# Shaping a nanobody against PolX

The starting design is a 113-residue nanobody set against a mostly helical surface of its target, the DNA polymerase/3'-5' exonuclease PolX from Verrucomicrobiota. All structures and binding effects here are model predictions, and experiments might disagree.

Target sequence: MMEKNDIASVLDEIATFMELTGENPFKIRAYSAGARILENMTEDLGEVIASGKLADIPGLGEALVDKITTLRRDGVLPFHQKLKASIPAGLLEVMQIPGSARRRSARSGRSSPSRISRN

Starting nanobody: QVQLQESGGGLVQPGGSLRLSCAASGTTFNLDDMGWYRQAPGKERELVASIYEDGDTKYAESVEGRFTISRDNVKNTLYLQMNSLKPEDTAMYYCRDPWTGSWGQGTQVTVSS

Modelled complex:
Amino acid sequence: MMEKNDIASVLDEIATFMELTGENPFKIRAYSAGARILENMTEDLGEVIASGKLADIPGLGEALVDKITTLRRDGVLPFHQKLKASIPAGLLEVMQIPGSARRRSARSGRSSPSRISRN
Amino acid sequence: QVQLQESGGGLVQPGGSLRLSCAASGTTFNLDDMGWYRQAPGKERELVASIYEDGDTKYAESVEGRFTISRDNVKNTLYLQMNSLKPEDTAMYYCRDPWTGSWGQGTQVTVSS
């Protein structure tokens, strides 16, 4: 079972990839906020899921609760893997540099050479 | 805000087929993570089929192999193809967007014996 902070990291990465591909800003914000909610949670995630109370947490909608539950159970979310595979290799390399310039990279891979790196 | 409108319900004989549509408007959301639900008289609403962001699908055991969920993001329309219909499938059918919590108004499916 995936740990809470690892799940939060996956949600953040999804938000980043969705920014790069120009996805719906509402969903991007939901993934990012969900990551913060998990990081700040003091309760045991396994117990919260088992009791059905994850959906009661403000800021976690039904869709996101389902994805968190899947990650906890399976350690992988197929959407995340497919989304990562859809990112051009050059863009993915830039994003892996510490202090990533993720927001500038979302504009265009062709006009955003690897040197966007540190921002 | 998303608005959802179901259509395609009707009266059909056992063994027949119907195709339900759910037109989404008022938003630019993709039709990802959406689902079809149904509520038979005197019963609780139940999930029938879901389609996720990656295109993966899940079905209630009672409909697996007979129903197919699909989407057309160009037309902003979610579909439920219903084959080999049984009297047990009689219900009001709803589509739902779990990102916004929105429901459609429903479309009645009646499978007469």

Numbering runs sequentially along each chain, without an antibody scheme. The binder's W99, in CDR3, nestles among target F26, K27, A30, Y31, A63 and K67. Binder D32 forms a salt bridge with target K27, binder D33 and E53 with target K67, and binder R96 with target E62. Each variant is built from and compared with the reference, the best design so far.

## 1. Position 52

What does Y52W do in CDR2? Predicted affinity decreases. The tyrosine only grazes target D66, and with tryptophan the binder cannot be placed reliably. The larger ring may be hard to accommodate.

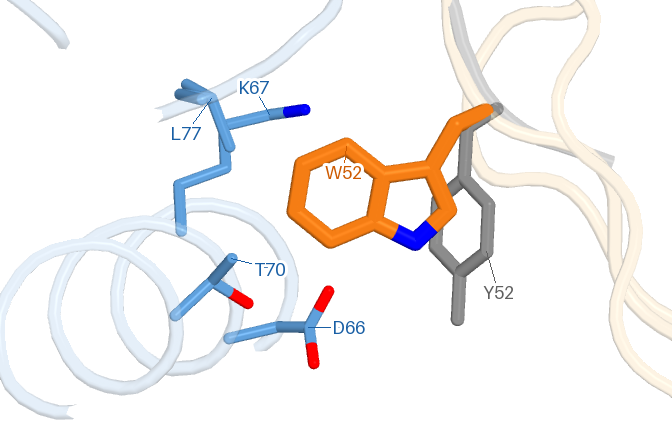
Y52W, laid onto the earlier design's pose near target D66 and K67, with the old side chain gray, the new one orange and target residues blue. These views use one predicted model apiece and draw its polar contacts as dashes; a bond that most other predictions lack is treated as absent in the text.

## 2. Positions 32 and 33

How does CDR1 take D32Y with D33A? Predicted affinity decreases sharply, and the binding geometry becomes uncertain. Neither replacement can supply the aspartates' salt bridges to target K27 and K67, a plausible cause.

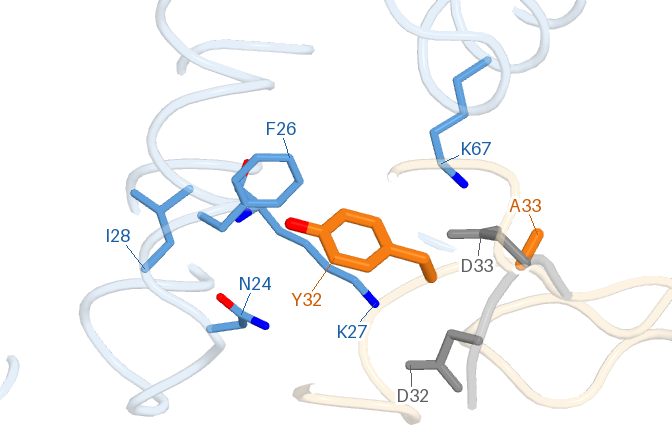
D32Y and D33A, laid onto the earlier design's pose near target K27 and K67.

## 3. Position 33

What about D33M alone? There is a large decrease in predicted affinity, with no dependable placement. Methionine offers target K67 neither a negative charge nor a good hydrogen bond, suggesting that a polar partner matters here.

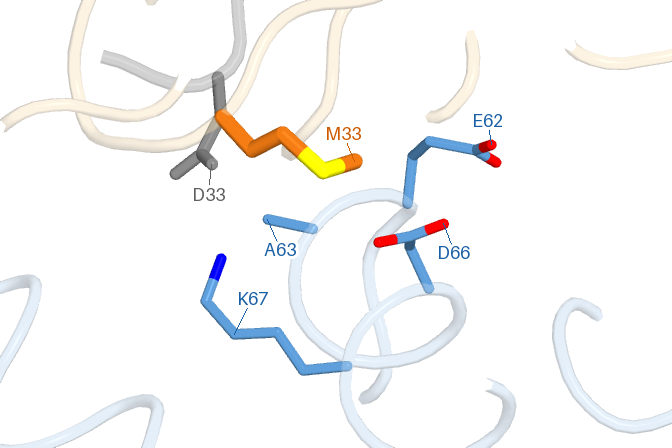
D33M near target A63, D66 and K67.

## 4. Positions 30, 54 and 98

What follows from N30D, D54M and P98Y, one in each CDR? Predicted affinity increases greatly, and this variant becomes the reference. Binder D30 gains a salt bridge to target K27. Binder M54 adds target P78 to the aspartate's contacts with F79 and K82, a largely nonpolar patch that should suit methionine. Binder Y98 still lies against target E62 and A63 and adds a backbone hydrogen bond to A63. Their separate contributions are unknown.

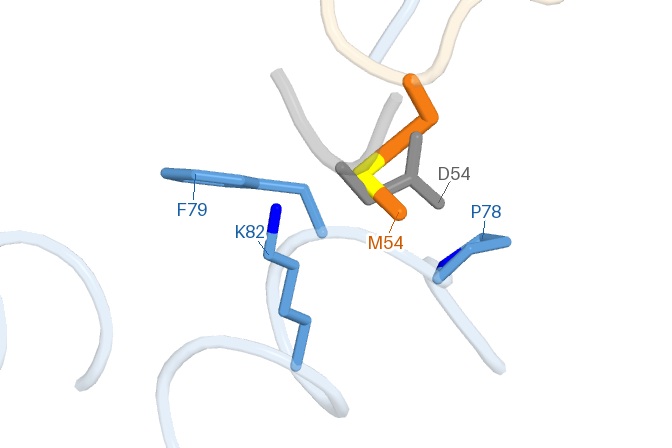
D54M beside target P78, F79 and K82.

## 5. Position 53

How does E53F fare in CDR2? Predicted affinity decreases steeply, and the model finds no convincing arrangement. The glutamate lies against target F79 while pairing with K67. A ring might suit F79, but it cannot replace that salt bridge.

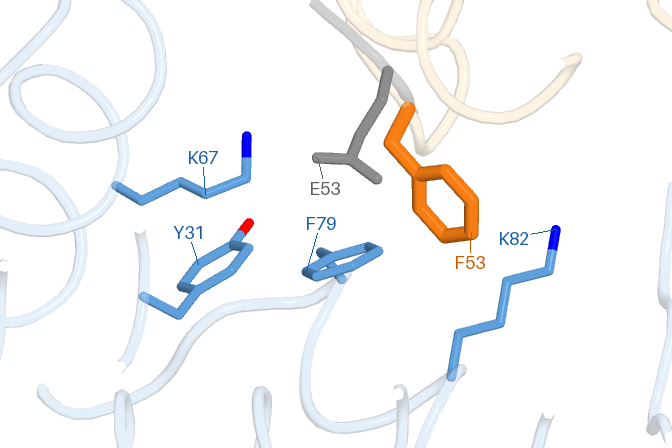
E53F near target Y31, K67 and F79.

## 6. Positions 52 and 98

What do Y52E and Y98F do together? They decrease predicted affinity. Binder F98 keeps the tyrosine's contacts and adds a backbone hydrogen bond to target E62. Binder E52, however, puts a negative charge beside target D66, where the tyrosine rested, so repulsion is the likelier explanation.

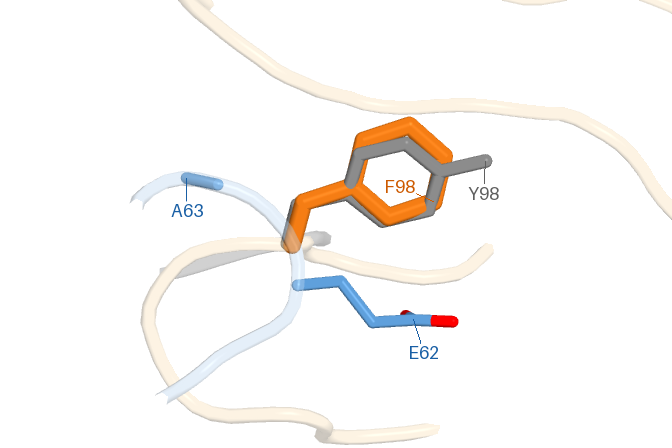
Y98F beside target E62 and A63.

## 7. Position 32

What is the effect of D32G? Predicted affinity is about the same, and the reference stays. The aspartate's salt bridge to target K27 disappears, but binder E53 picks one up, perhaps compensating.

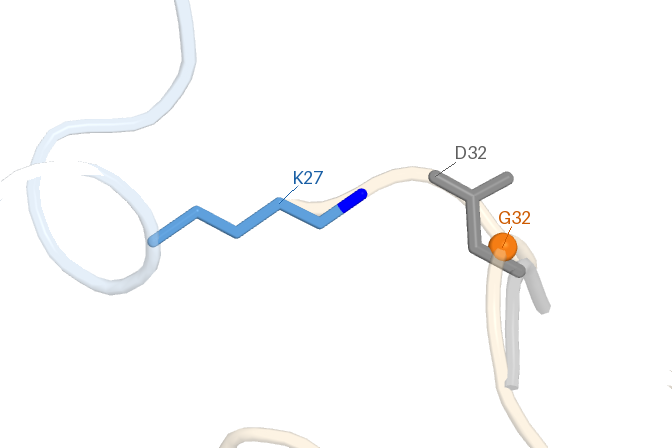
D32G near target K27.

## 8. Positions 30, 33 and 52

Where do D30N, D33M and Y52W lead? Predicted affinity decreases. Binder N30 trades a salt bridge to target K27 for a hydrogen bond, and binder M33 touches target K67 without pairing with its charge. Binder W52 rests against target D66, as the tyrosine did. Both D33M and Y52W were unfavorable alone, so either may contribute.

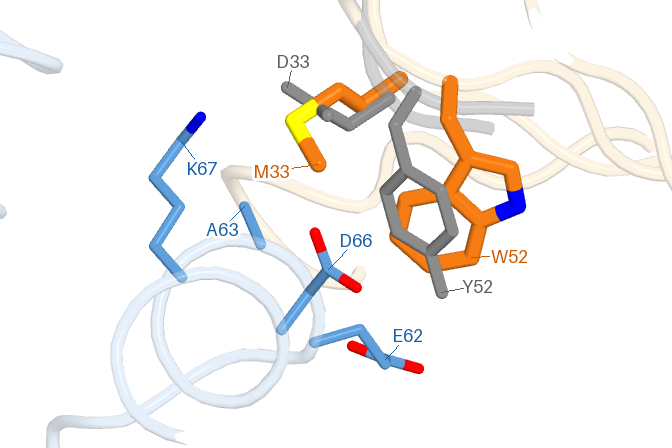
D33M and Y52W near target A63, D66 and K67.

## 9. Positions 30 and 98

What happens with D30N and Y98K? A large increase in predicted affinity makes this the reference. Binder K98 keeps the backbone hydrogen bond to target A63 and adds salt bridges to target E62 and D66, while binder Y52 gains a hydrogen bond to D66. Binder N30 gives up the bridge to target K27 and has no lasting contact. Lysine's match to the two acids probably drives the gain, though it is not tested alone.

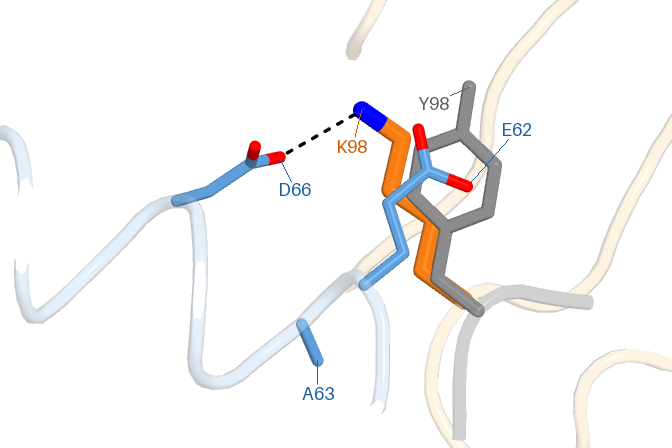
Y98K beside target E62, A63 and D66.

## 10. Positions 52 and 54

How do Y52W and M54L combine? Predicted affinity decreases markedly. Tryptophan loses the tyrosine's hydrogen bond to target D66, and leucine no longer reaches target P78. New salt bridges elsewhere, to target K27 and K82, apparently do not compensate.

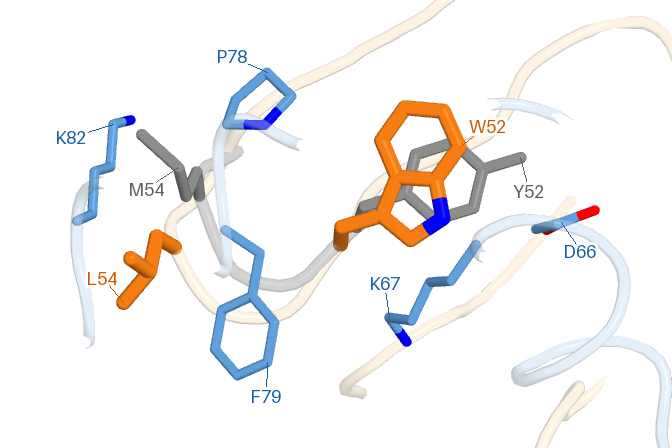
M54L and Y52W near target D66, P78, F79 and K82.

## 11. Positions 29, 52 and 53

What comes of F29I, Y52R and E53I? The decrease in predicted affinity is large, and the binder's position becomes unclear. Binder F29 had little contact to lose. Isoleucine at 53 cannot pair with target K67, echoing E53F, although replacing the tyrosine beside target D66 may also matter.

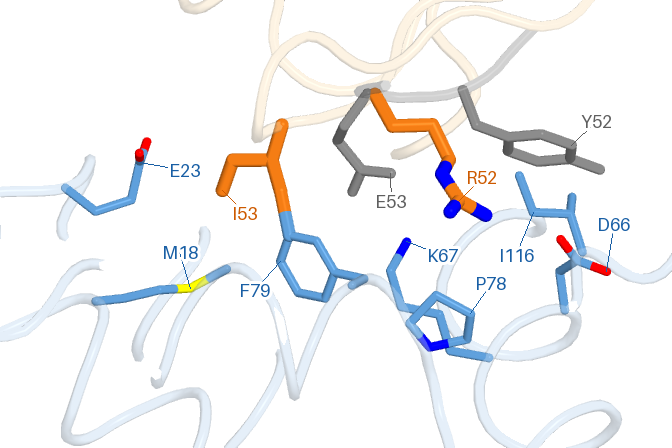
E53I and Y52R near target D66, K67 and F79.

## 12. Position 54

What does M54V change? Predicted affinity increases, and the variant becomes the reference. Valine keeps target P78 and K82 but leaves F79, while binder D56 now meets P78. A compact side chain may let CDR2 settle closer, though the contacts alone do not explain the gain.

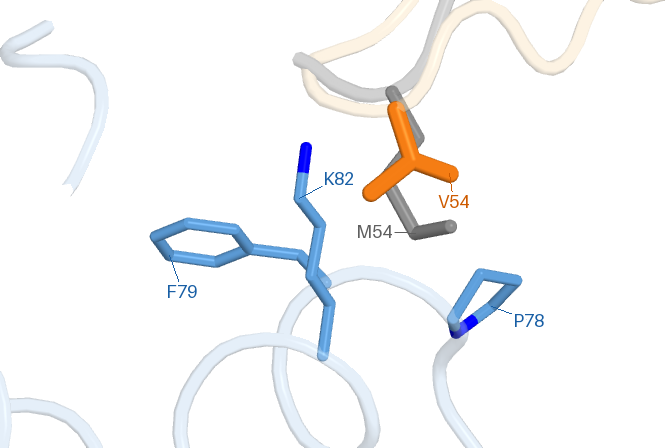
M54V near target P78, F79 and K82.

## 13. Positions 33 and 52

How do D33N and Y52F compare with the reference? They leave predicted affinity essentially unchanged and are not kept. Binder N33 replaces the salt bridge to target K67 with a hydrogen bond and touches target A63. Binder F52 stays against target D66 without hydrogen bonding. Similar shapes seem to preserve the fit.

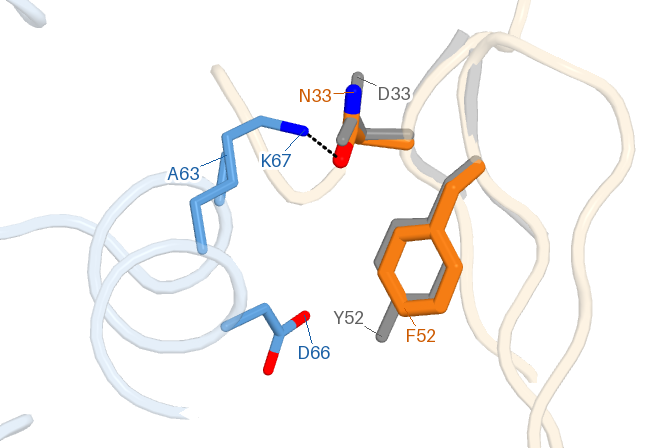
D33N and Y52F near target A63, D66 and K67.

## 14. Positions 30, 96 and 98

What results from N30L, R96S and K98T? Predicted affinity decreases heavily, with no trustworthy binding mode. Binder N30 had no regular partner, so the likelier cause is removing both CDR3 positive charges that face target E62 and D66.

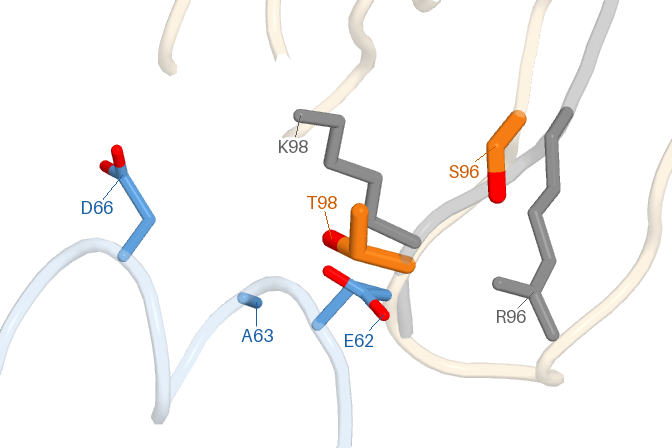
K98T and R96S near target E62, A63 and D66.

## 15. Positions 32, 33 and 50

What do D32Q, D33E and S50R bring? They bring a large decrease in predicted affinity. Binder Q32 reduces the salt bridge with target K27 to a hydrogen bond, binder E33 still pairs with target K67, and binder R50 only brushes target E62 and D66. Three longer side chains may crowd the interface, but the contacts leave the size of the loss unexplained.

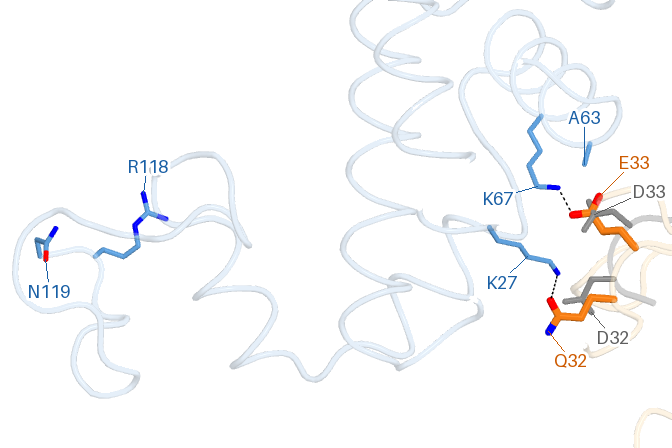
D33E and D32Q near target K27, K67 and N119.

## 16. Positions 33 and 52

How does the binder respond to D33Q with Y52E? Predicted affinity decreases substantially. Binder Q33 exchanges a salt bridge for hydrogen bonds to target K67 and the A63 backbone. Binder E52 pairs with target K67 but loses the hydrogen bond to D66 and sits near its like charge, again suggesting repulsion.

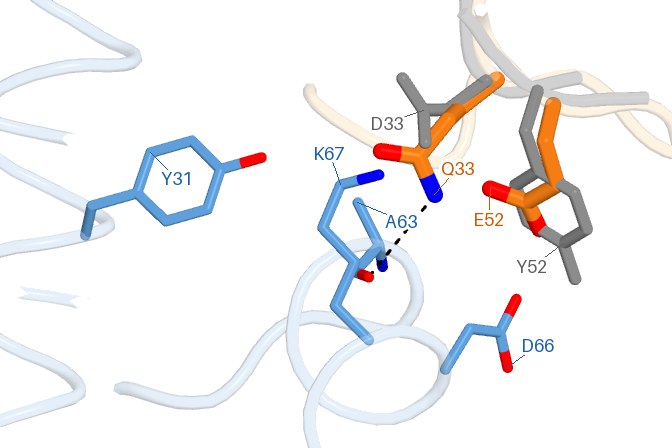
D33Q and Y52E near target A63, D66 and K67.

## 17. Positions 53, 98 and 99

What is the outcome of E53D, K98M and W99F? A steep decrease in predicted affinity follows. Binder D53 keeps the glutamate's contacts, but M98 loses the salt bridges to target E62 and D66. The binder's smaller F99 no longer reaches target F26, L64 or K67. Both CDR3 substitutions are plausible causes.

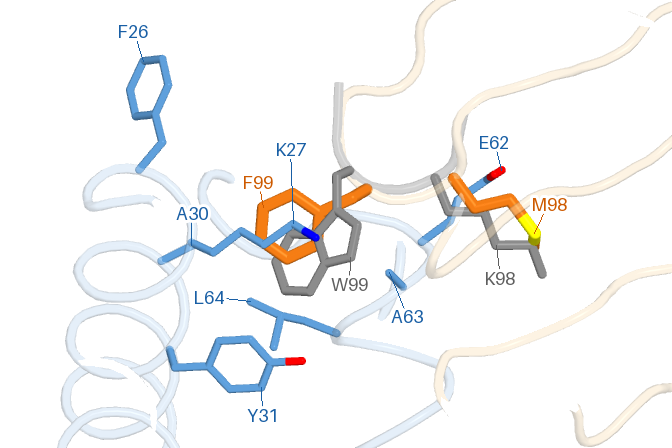
W99F and K98M near target F26, Y31, E62 and L64.

## 18. Positions 29, 52 and 98

What do F29L, Y52P and K98P produce? Predicted affinity decreases greatly, and the binder shifts. Binder L29 merely skims target N24, while binder P52 loses touch with target D66. Binder P98 keeps a backbone hydrogen bond to target A63 but neither salt bridge. Leaving the acidic patch with fewer partners probably accounts for much of the loss.

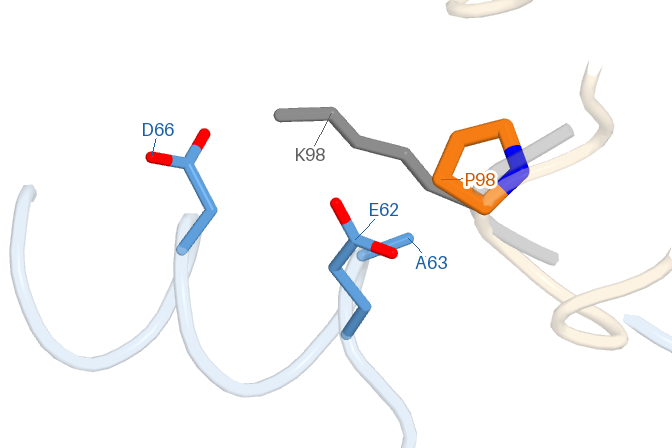
K98P near target E62, A63 and D66.

## 19. Positions 29 and 32

How does CDR1 take F29I with D32E? Predicted affinity holds about level, so the reference stands. Binder position 29 has no persistent contact either way, and E32 preserves the salt bridge to target K27 while losing contact with N119.

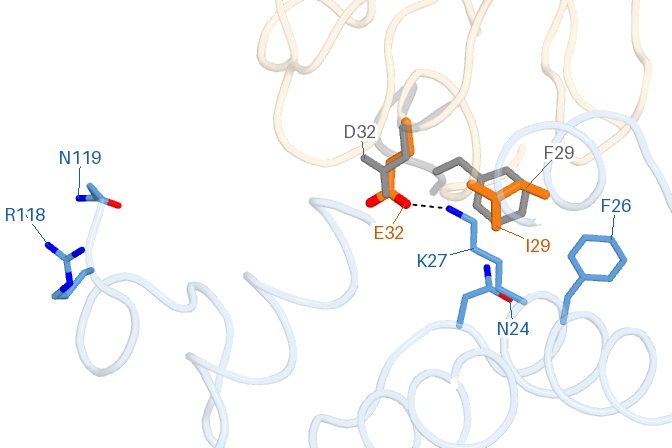
D32E and F29I near target F26, K27 and N119.

## The resulting design

Variant 12 is the best overall. It differs from the start only by D54V and P98K, with much higher predicted affinity and a confidently modelled interface.

Final nanobody: QVQLQESGGGLVQPGGSLRLSCAASGTTFNLDDMGWYRQAPGKERELVASIYEVGDTKYAESVEGRFTISRDNVKNTLYLQMNSLKPEDTAMYYCRDKWTGSWGQGTQVTVSS

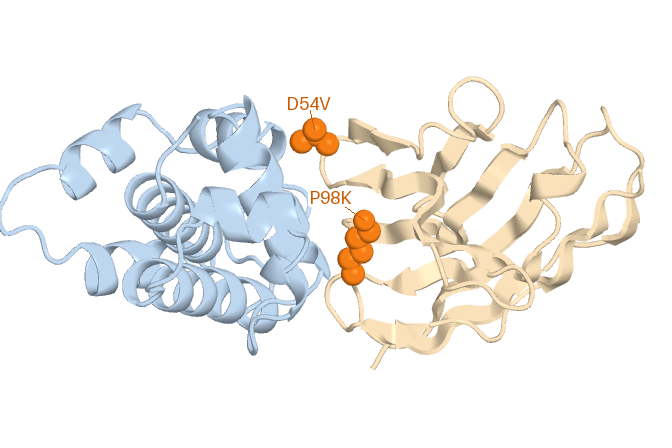
The final complex, with the target pale blue, the binder pale orange and the side chains that differ from the start as orange spheres.

## What this target wants

The predictions favor positive charge at binder positions 96 and 98, facing target E62 and D66, beside a tryptophan at 99 that spans the surface from target F26 to K67. That support comes from combined substitutions. Target K67 is best served by an acid at binder 53 and a short polar residue, aspartate or possibly asparagine, at 33. In CDR2, the predictions favor tyrosine or perhaps phenylalanine at 52, and compact valine at 54 against target P78 and K82.

Binder positions 29 and 32 appear more forgiving. The changes to avoid are nonpolar residues at 33 or 53, tryptophan or glutamate at 52, and loss of the CDR3 positive charges.